Q: The target is a bacterial YCII-related domain-containing protein.

Target sequence: MAQYLLKMIQPVGIVPSFEELAPVMQKLGALQQELASEGSWVFGGGLHQPDSATMVRPGDGSPLITDGPFAEGAEFVGGVTIIDVADLDAALRWAKRYVDVTGLATEVTPFLAGPPGA

Starting binder: SKSQKERMLRIAESALKFFRKNGDEEAVAEVERRAKEALESGSRRAYISFEVFAYNRLFDFVKRQQEAEAQ

A: Every structure here is modelled, and every effect on binding is a prediction rather than a measurement.

Q: How do A15S, R44K and I48F alter the way the binder recognises the target?

A: Predicted recognition is essentially unchanged, so the starting design remains the parent. In binder helix 3, Lys44 keeps the salt bridge to target Asp67 but loses arginine's hydrogen bonds to target residues Asp51 through Thr54. The larger Phe48 adds contact with target His48, which may compensate. Binder Ser15 still meets target Phe18.

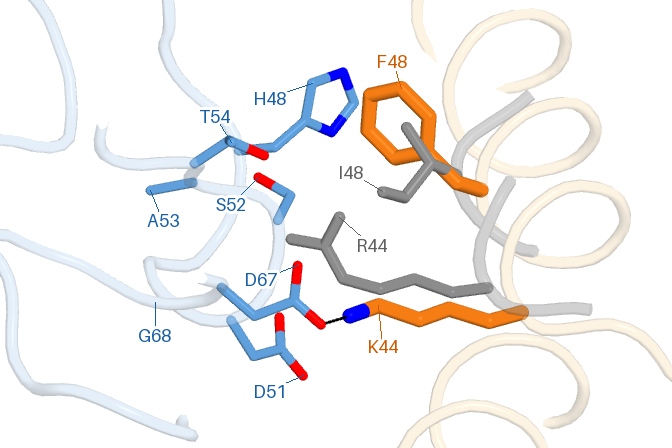
R44K and I48F near target His48, Asp51 to Thr54, and Asp67, with old side chains gray, new ones orange and target residues blue. Each close-up shows one of several predicted models, with close polar atoms joined by dashes; the text goes by what most predictions agree on, which may be fewer bonds.

Q: What do R7L, A15V and V62F do to the binder's affinity?

A: They sharply lower predicted affinity. In binder helix 1, Leu7 cannot reproduce arginine's salt bridge to target Asp51 or hydrogen bond to Ser52. Binder Phe62 loses target Gln26, and while binder Val15 still touches target Phe18, neighbouring Ile11 no longer does. Any of these could contribute.

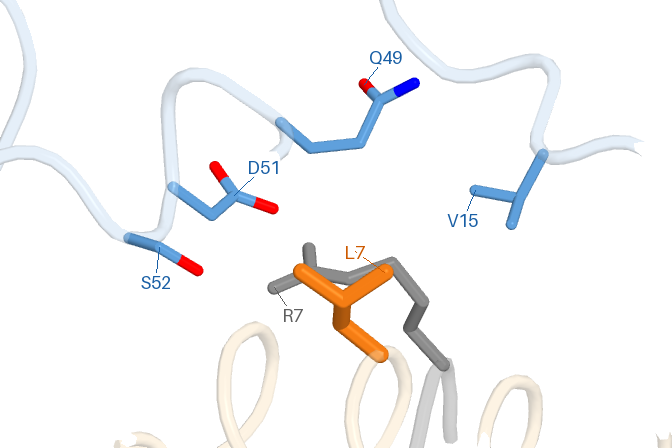
R7L beside target Val15, Gln49, Asp51 and Ser52.

Q: Real talk, are A15E, Q66H and E69D bad news for binding?

A: Yes, predicted binding suffers badly. Binder Glu15 puts a charge against the ring of target Phe18, probably a poor match, and binder Phe19 loses that ring. At the end of helix 3, His66 and Asp69 give up the hydrogen bonds to target Gln26.

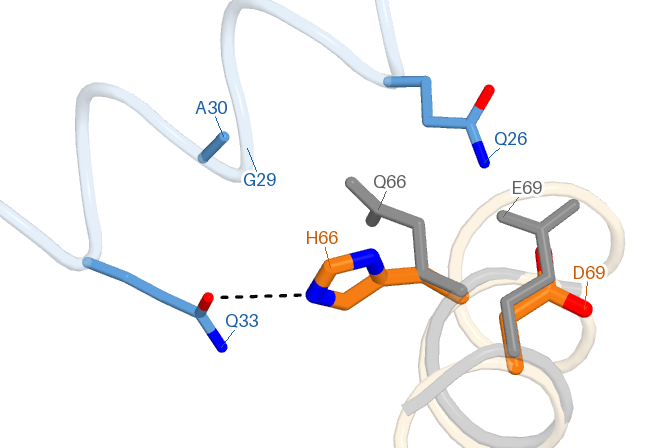
Q66H and E69D beside target Gln26, Gly29, Ala30 and Gln33.

Q: How does E69Q alter recognition?

A: Modelled recognition stays about the same, and the parent is kept. Binder Gln69 hydrogen-bonds to target Gln26 as glutamate does, so the charge seems unnecessary.

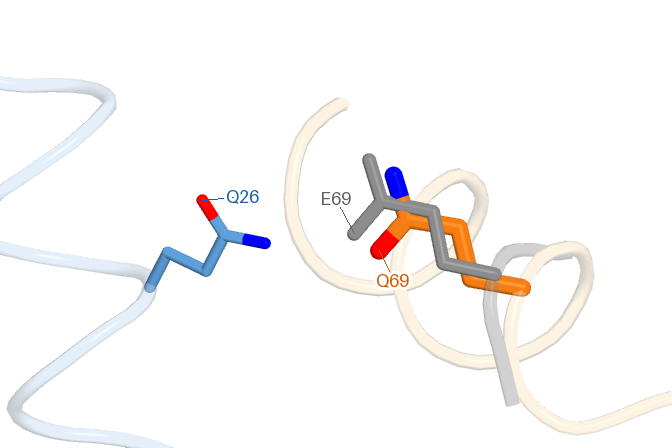
E69Q beside target Gln26.

Q: What do R7H, Q66E and E69H do to affinity?

A: Nothing meaningful; predicted affinity holds steady and the parent stays. Binder His7 retains only target Gln49, while Glu66 and His69 make no hydrogen bonds to target Gln26. New hydrogen bonds from binder Gln4 and Glu51 to target Ser52 may offset the losses.

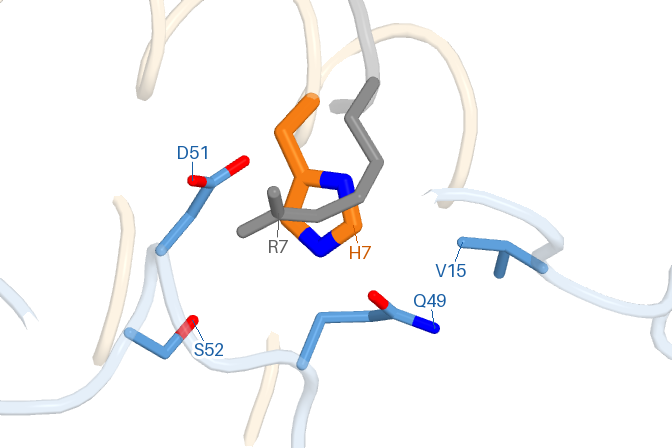
R7H beside target Val15, Gln49, Asp51 and Ser52.

Q: Are S3R, R10Q, L58F and Q66M bad news for binding?

A: No, good news: predicted binding rises, and this design becomes the parent. Binder Arg3 forms a salt bridge with target Asp51, while Gln10 only grazes target Val15. In helix 3, the broader Phe58 adds target Ala22 to leucine's contacts with Phe18, Leu21 and Met25, plausibly covering this hydrophobic patch better. Binder Met66 lies against target Gln26 and Gly29, giving up a hydrogen bond. No single mutation can take the credit.

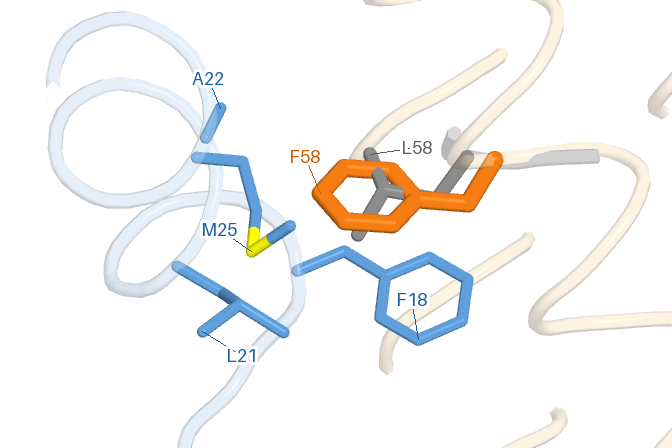
L58F beside target Phe18, Leu21, Ala22 and Met25.

Q: How do R7E, R44A, A54P and M66K alter recognition?

A: Predicted recognition worsens. Binder Glu7 brings a negative charge close to target Asp51, and Ala44 is too short and nonpolar to replace arginine's bonds. Binder Pro54 touches target Phe18, but proline may strain helix 3. New hydrogen bonds from binder Lys66 to target Gly29 and Gln33 do not rescue the design.

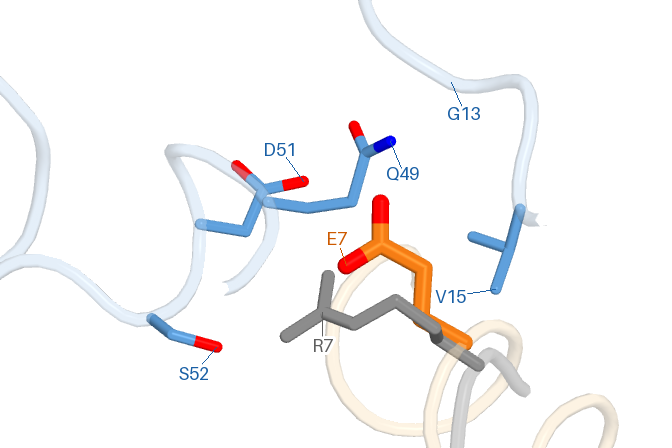
R7E beside target Val15, Gln49, Asp51 and Ser52.

Q: What do S14N, K17R, I48L and F58M do to affinity?

A: Computed affinity falls steeply. Binder Asn14 loses serine's hydrogen bond to the backbone of target Phe18, where a small hydroxyl side chain may fit best. Binder Met58 loses target Ala22 and Met25, and Leu48 hardly reaches target Ser52. Binder Arg17 merely takes over Lys21's salt bridge to target Glu19.

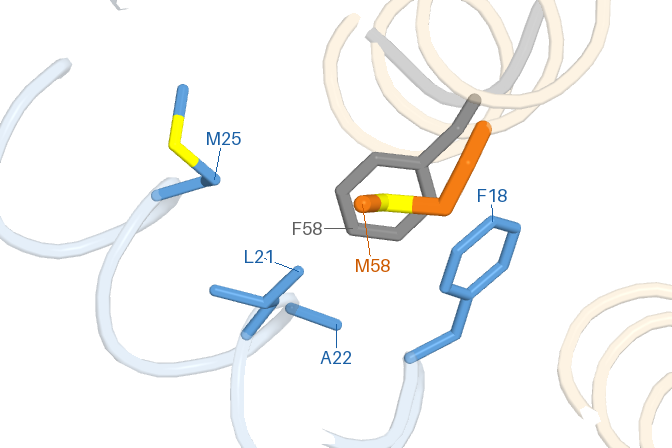
F58M beside target Phe18, Leu21, Ala22 and Met25.

Q: Is F18S bad news for binding?

A: Yes, predicted binding suffers greatly. The binder's own Phe18, in helix 1, rests against target Phe18, Glu19 and Ala22. Serine keeps only the first of these, and binder Phe58 also loses target Leu21. This lone mutation suggests that a large hydrophobic side chain matters here.

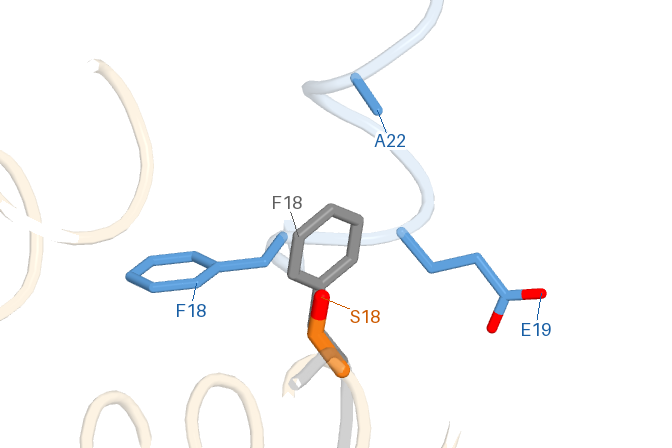
Binder mutation F18S beside target Phe18, Glu19 and Ala22.

Q: How do Q4L, I11V and V62I alter recognition?

A: Predicted recognition improves, making this the new parent. Binder Ile62, one carbon larger than valine, settles against target Ala22, Met25 and Gln26, which Val62 only brushes in the previous parent. Binder Leu4 meets target Asp51, Val11 keeps target Phe18, and Gln65 gains a hydrogen bond to target Gln26. Closer packing probably helps, though the contributions cannot be separated.

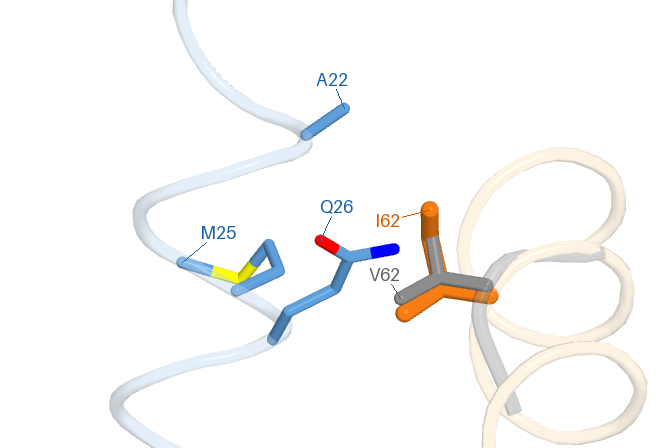
V62I beside target Ala22, Met25 and Gln26.

Q: What do F18M, F58R and M66F do to affinity?

A: They greatly lower predicted affinity. The binder cannot be placed reliably on the target, so its contacts are unknown. Removing two rings from the hydrophobic patch, and replacing one with a charge, is a plausible cause.

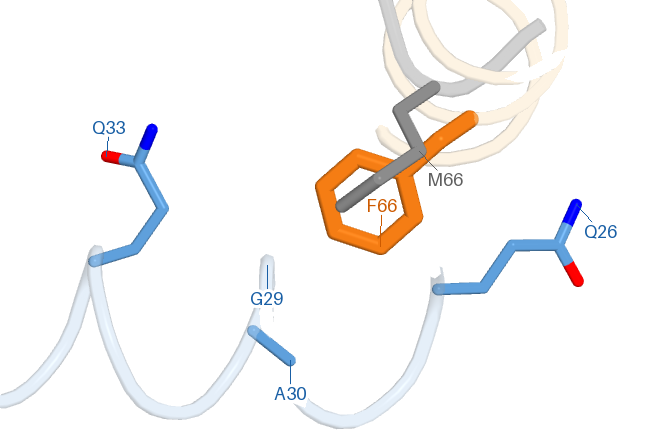
M66F with target Gln26, Gly29, Ala30 and Gln33.

Q: Real talk, are F18E, R44Q and E51H bad news for binding?

A: Yes, binding is expected to suffer. Binder Glu18 sits near target Glu19, where like charges probably repel. Binder Gln44 still hydrogen-bonds to the target backbone but, being neutral, loses the salt bridge to target Asp67. Binder position 51 stays marginal.

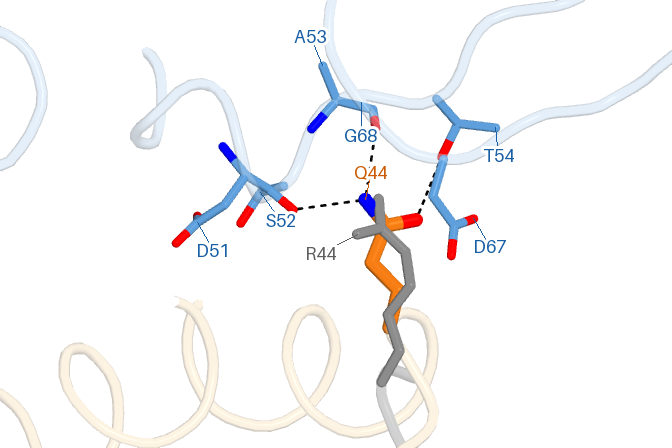
R44Q beside target Asp51 to Thr54, Asp67 and Gly68.

Q: How does V52T alter recognition?

A: Modelled recognition improves, and this design becomes the parent. Threonine is about valine's size but carries a hydroxyl, turning a helix 3 packing contact with target His48 into a hydrogen bond. That likely explains the gain, although binder Glu51 also replaces Tyr55 against the same histidine.

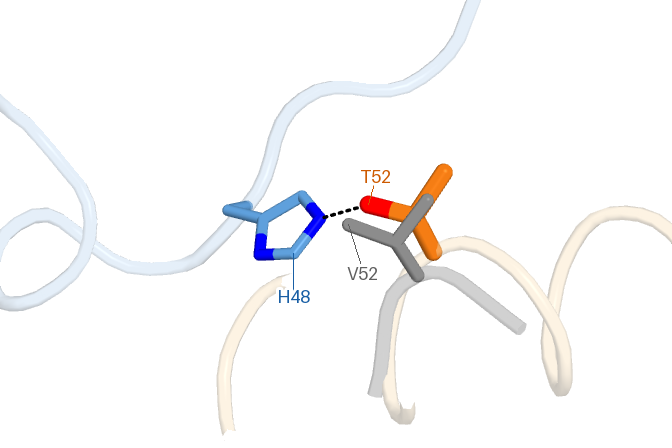
V52T beside target His48.

Q: What does Q65R do to affinity?

A: Predicted affinity holds steady, so the parent keeps Gln65. Binder Arg65 makes no lasting contact, but Glu69 picks up a hydrogen bond to target Gln26, perhaps replacing the lost one.

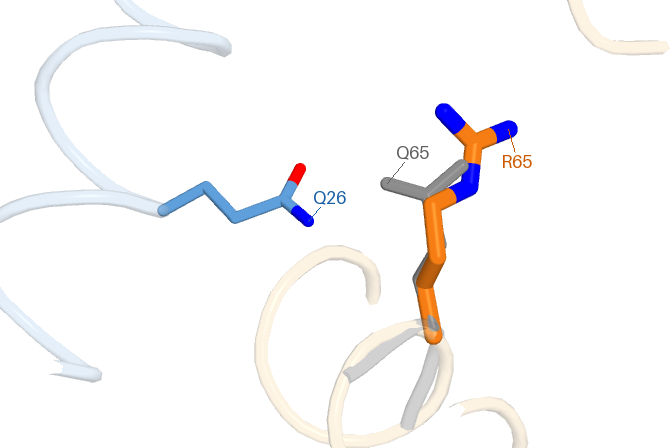
Q65R with target Gln26.

Q: Are L4V, R7H and E51D bad news for binding?

A: Yes, predicted binding weakens. Binder His7 loses the bonds to target Asp51 and Ser52, although Val4 still touches target Asp51. The binder's shorter Asp51 scarcely reaches target His48. R7H is tolerated in the earlier design, where other residues bond to target Ser52, so its cost may depend on such compensation.

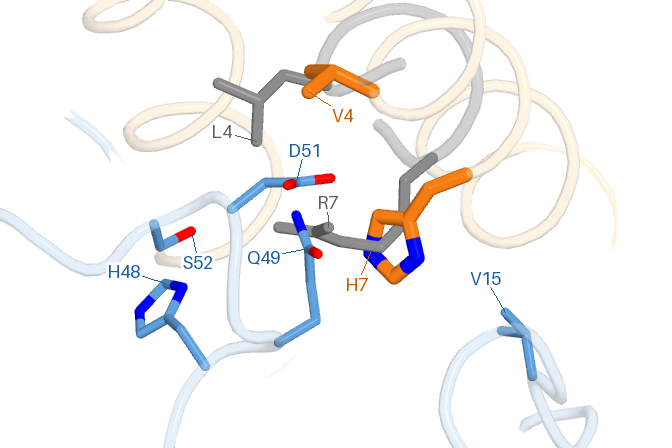
R7H and L4V near target Val15, Gln49, Asp51 and Ser52.

Q: How do R3Y, L4K, F18M and R44Y alter recognition?

A: Predicted recognition becomes far worse. Binder Tyr3 loses the salt bridge to target Asp51, Tyr44 keeps none of arginine's contacts, and Met18 trades target Ala22 for Glu19. A hydrogen bond from binder Lys4 to the backbone of target Asp51 appears insufficient to make up for this.

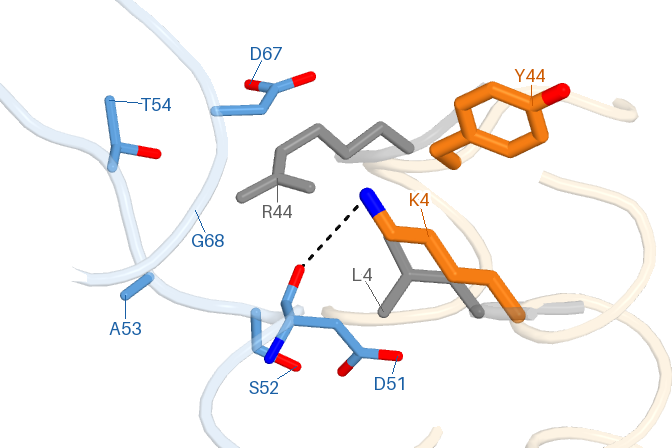
R44Y and L4K with target Asp51 to Thr54, Asp67 and Gly68.

Q: What do R3K, F18V and Q65Y do to affinity?

A: They lower predicted affinity by a wide margin. Binder Lys3 stays positive yet loses the salt bridge to target Asp51. The smaller Val18 misses target Ala22, Tyr65 touches target Gln26 without hydrogen-bonding, and binder Phe58 loses target Met25. Given F18S, the missing ring is a likely contributor.

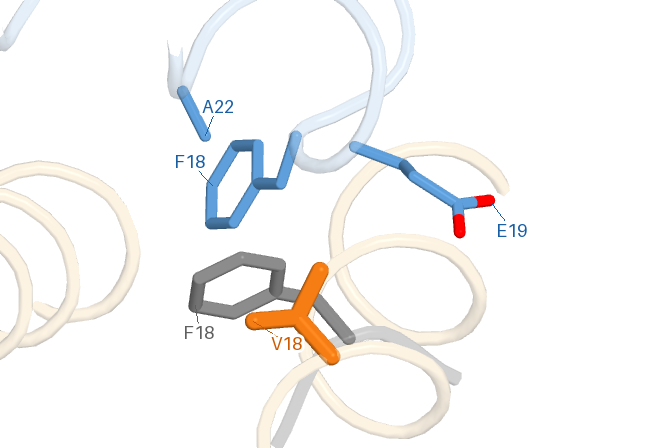
Binder mutation F18V beside target Phe18, Glu19 and Ala22.

Q: Which design is best overall?

A: The one carrying S3R, Q4L, R10Q, I11V, V52T, L58F, V62I and Q66M. It is predicted to bind far better than the starting design, with a confidently modelled interface.

Final binder: SKRLKERMLQVAESALKFFRKNGDEEAVAEVERRAKEALESGSRRAYISFETFAYNRFFDFIKRQMEAEAQ

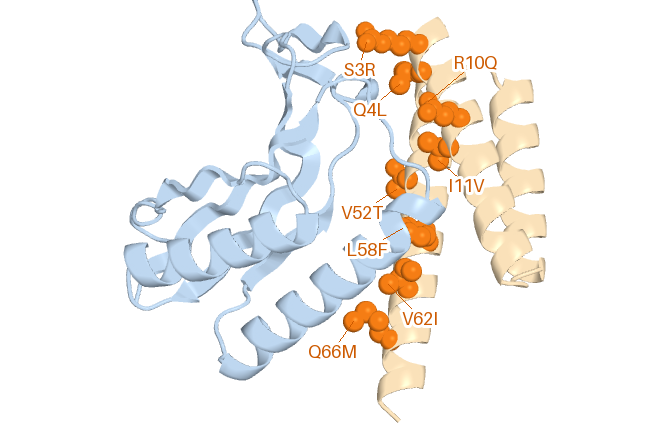
The final complex, with the target pale blue, the binder pale orange and side chains that differ from the start as orange spheres.

Q: What does this target want from a binder?

A: The predictions favor hydrophobic cover over target Phe18, Leu21, Ala22 and Met25, supplied by rings at binder positions 18 and 58 and isoleucine at 62. Binder Phe18 has the clearest support: every design replacing it fares worse, including a single mutation.

Around that patch, they favor binder Thr52 hydrogen-bonding to target His48. Evidence from combined mutations also supports binder Ser14 against the target backbone, and arginines at binder positions 3, 7 and 44 facing target Asp51 and Asp67, although His7 and Lys44 are each tolerated in one combination. Binder positions 65 and 69 are more forgiving.

The predictions argue against acidic side chains beside target Glu19 or Asp51, charges against the hydrophobic patch, and smaller or more flexible replacements for the two rings that cover it.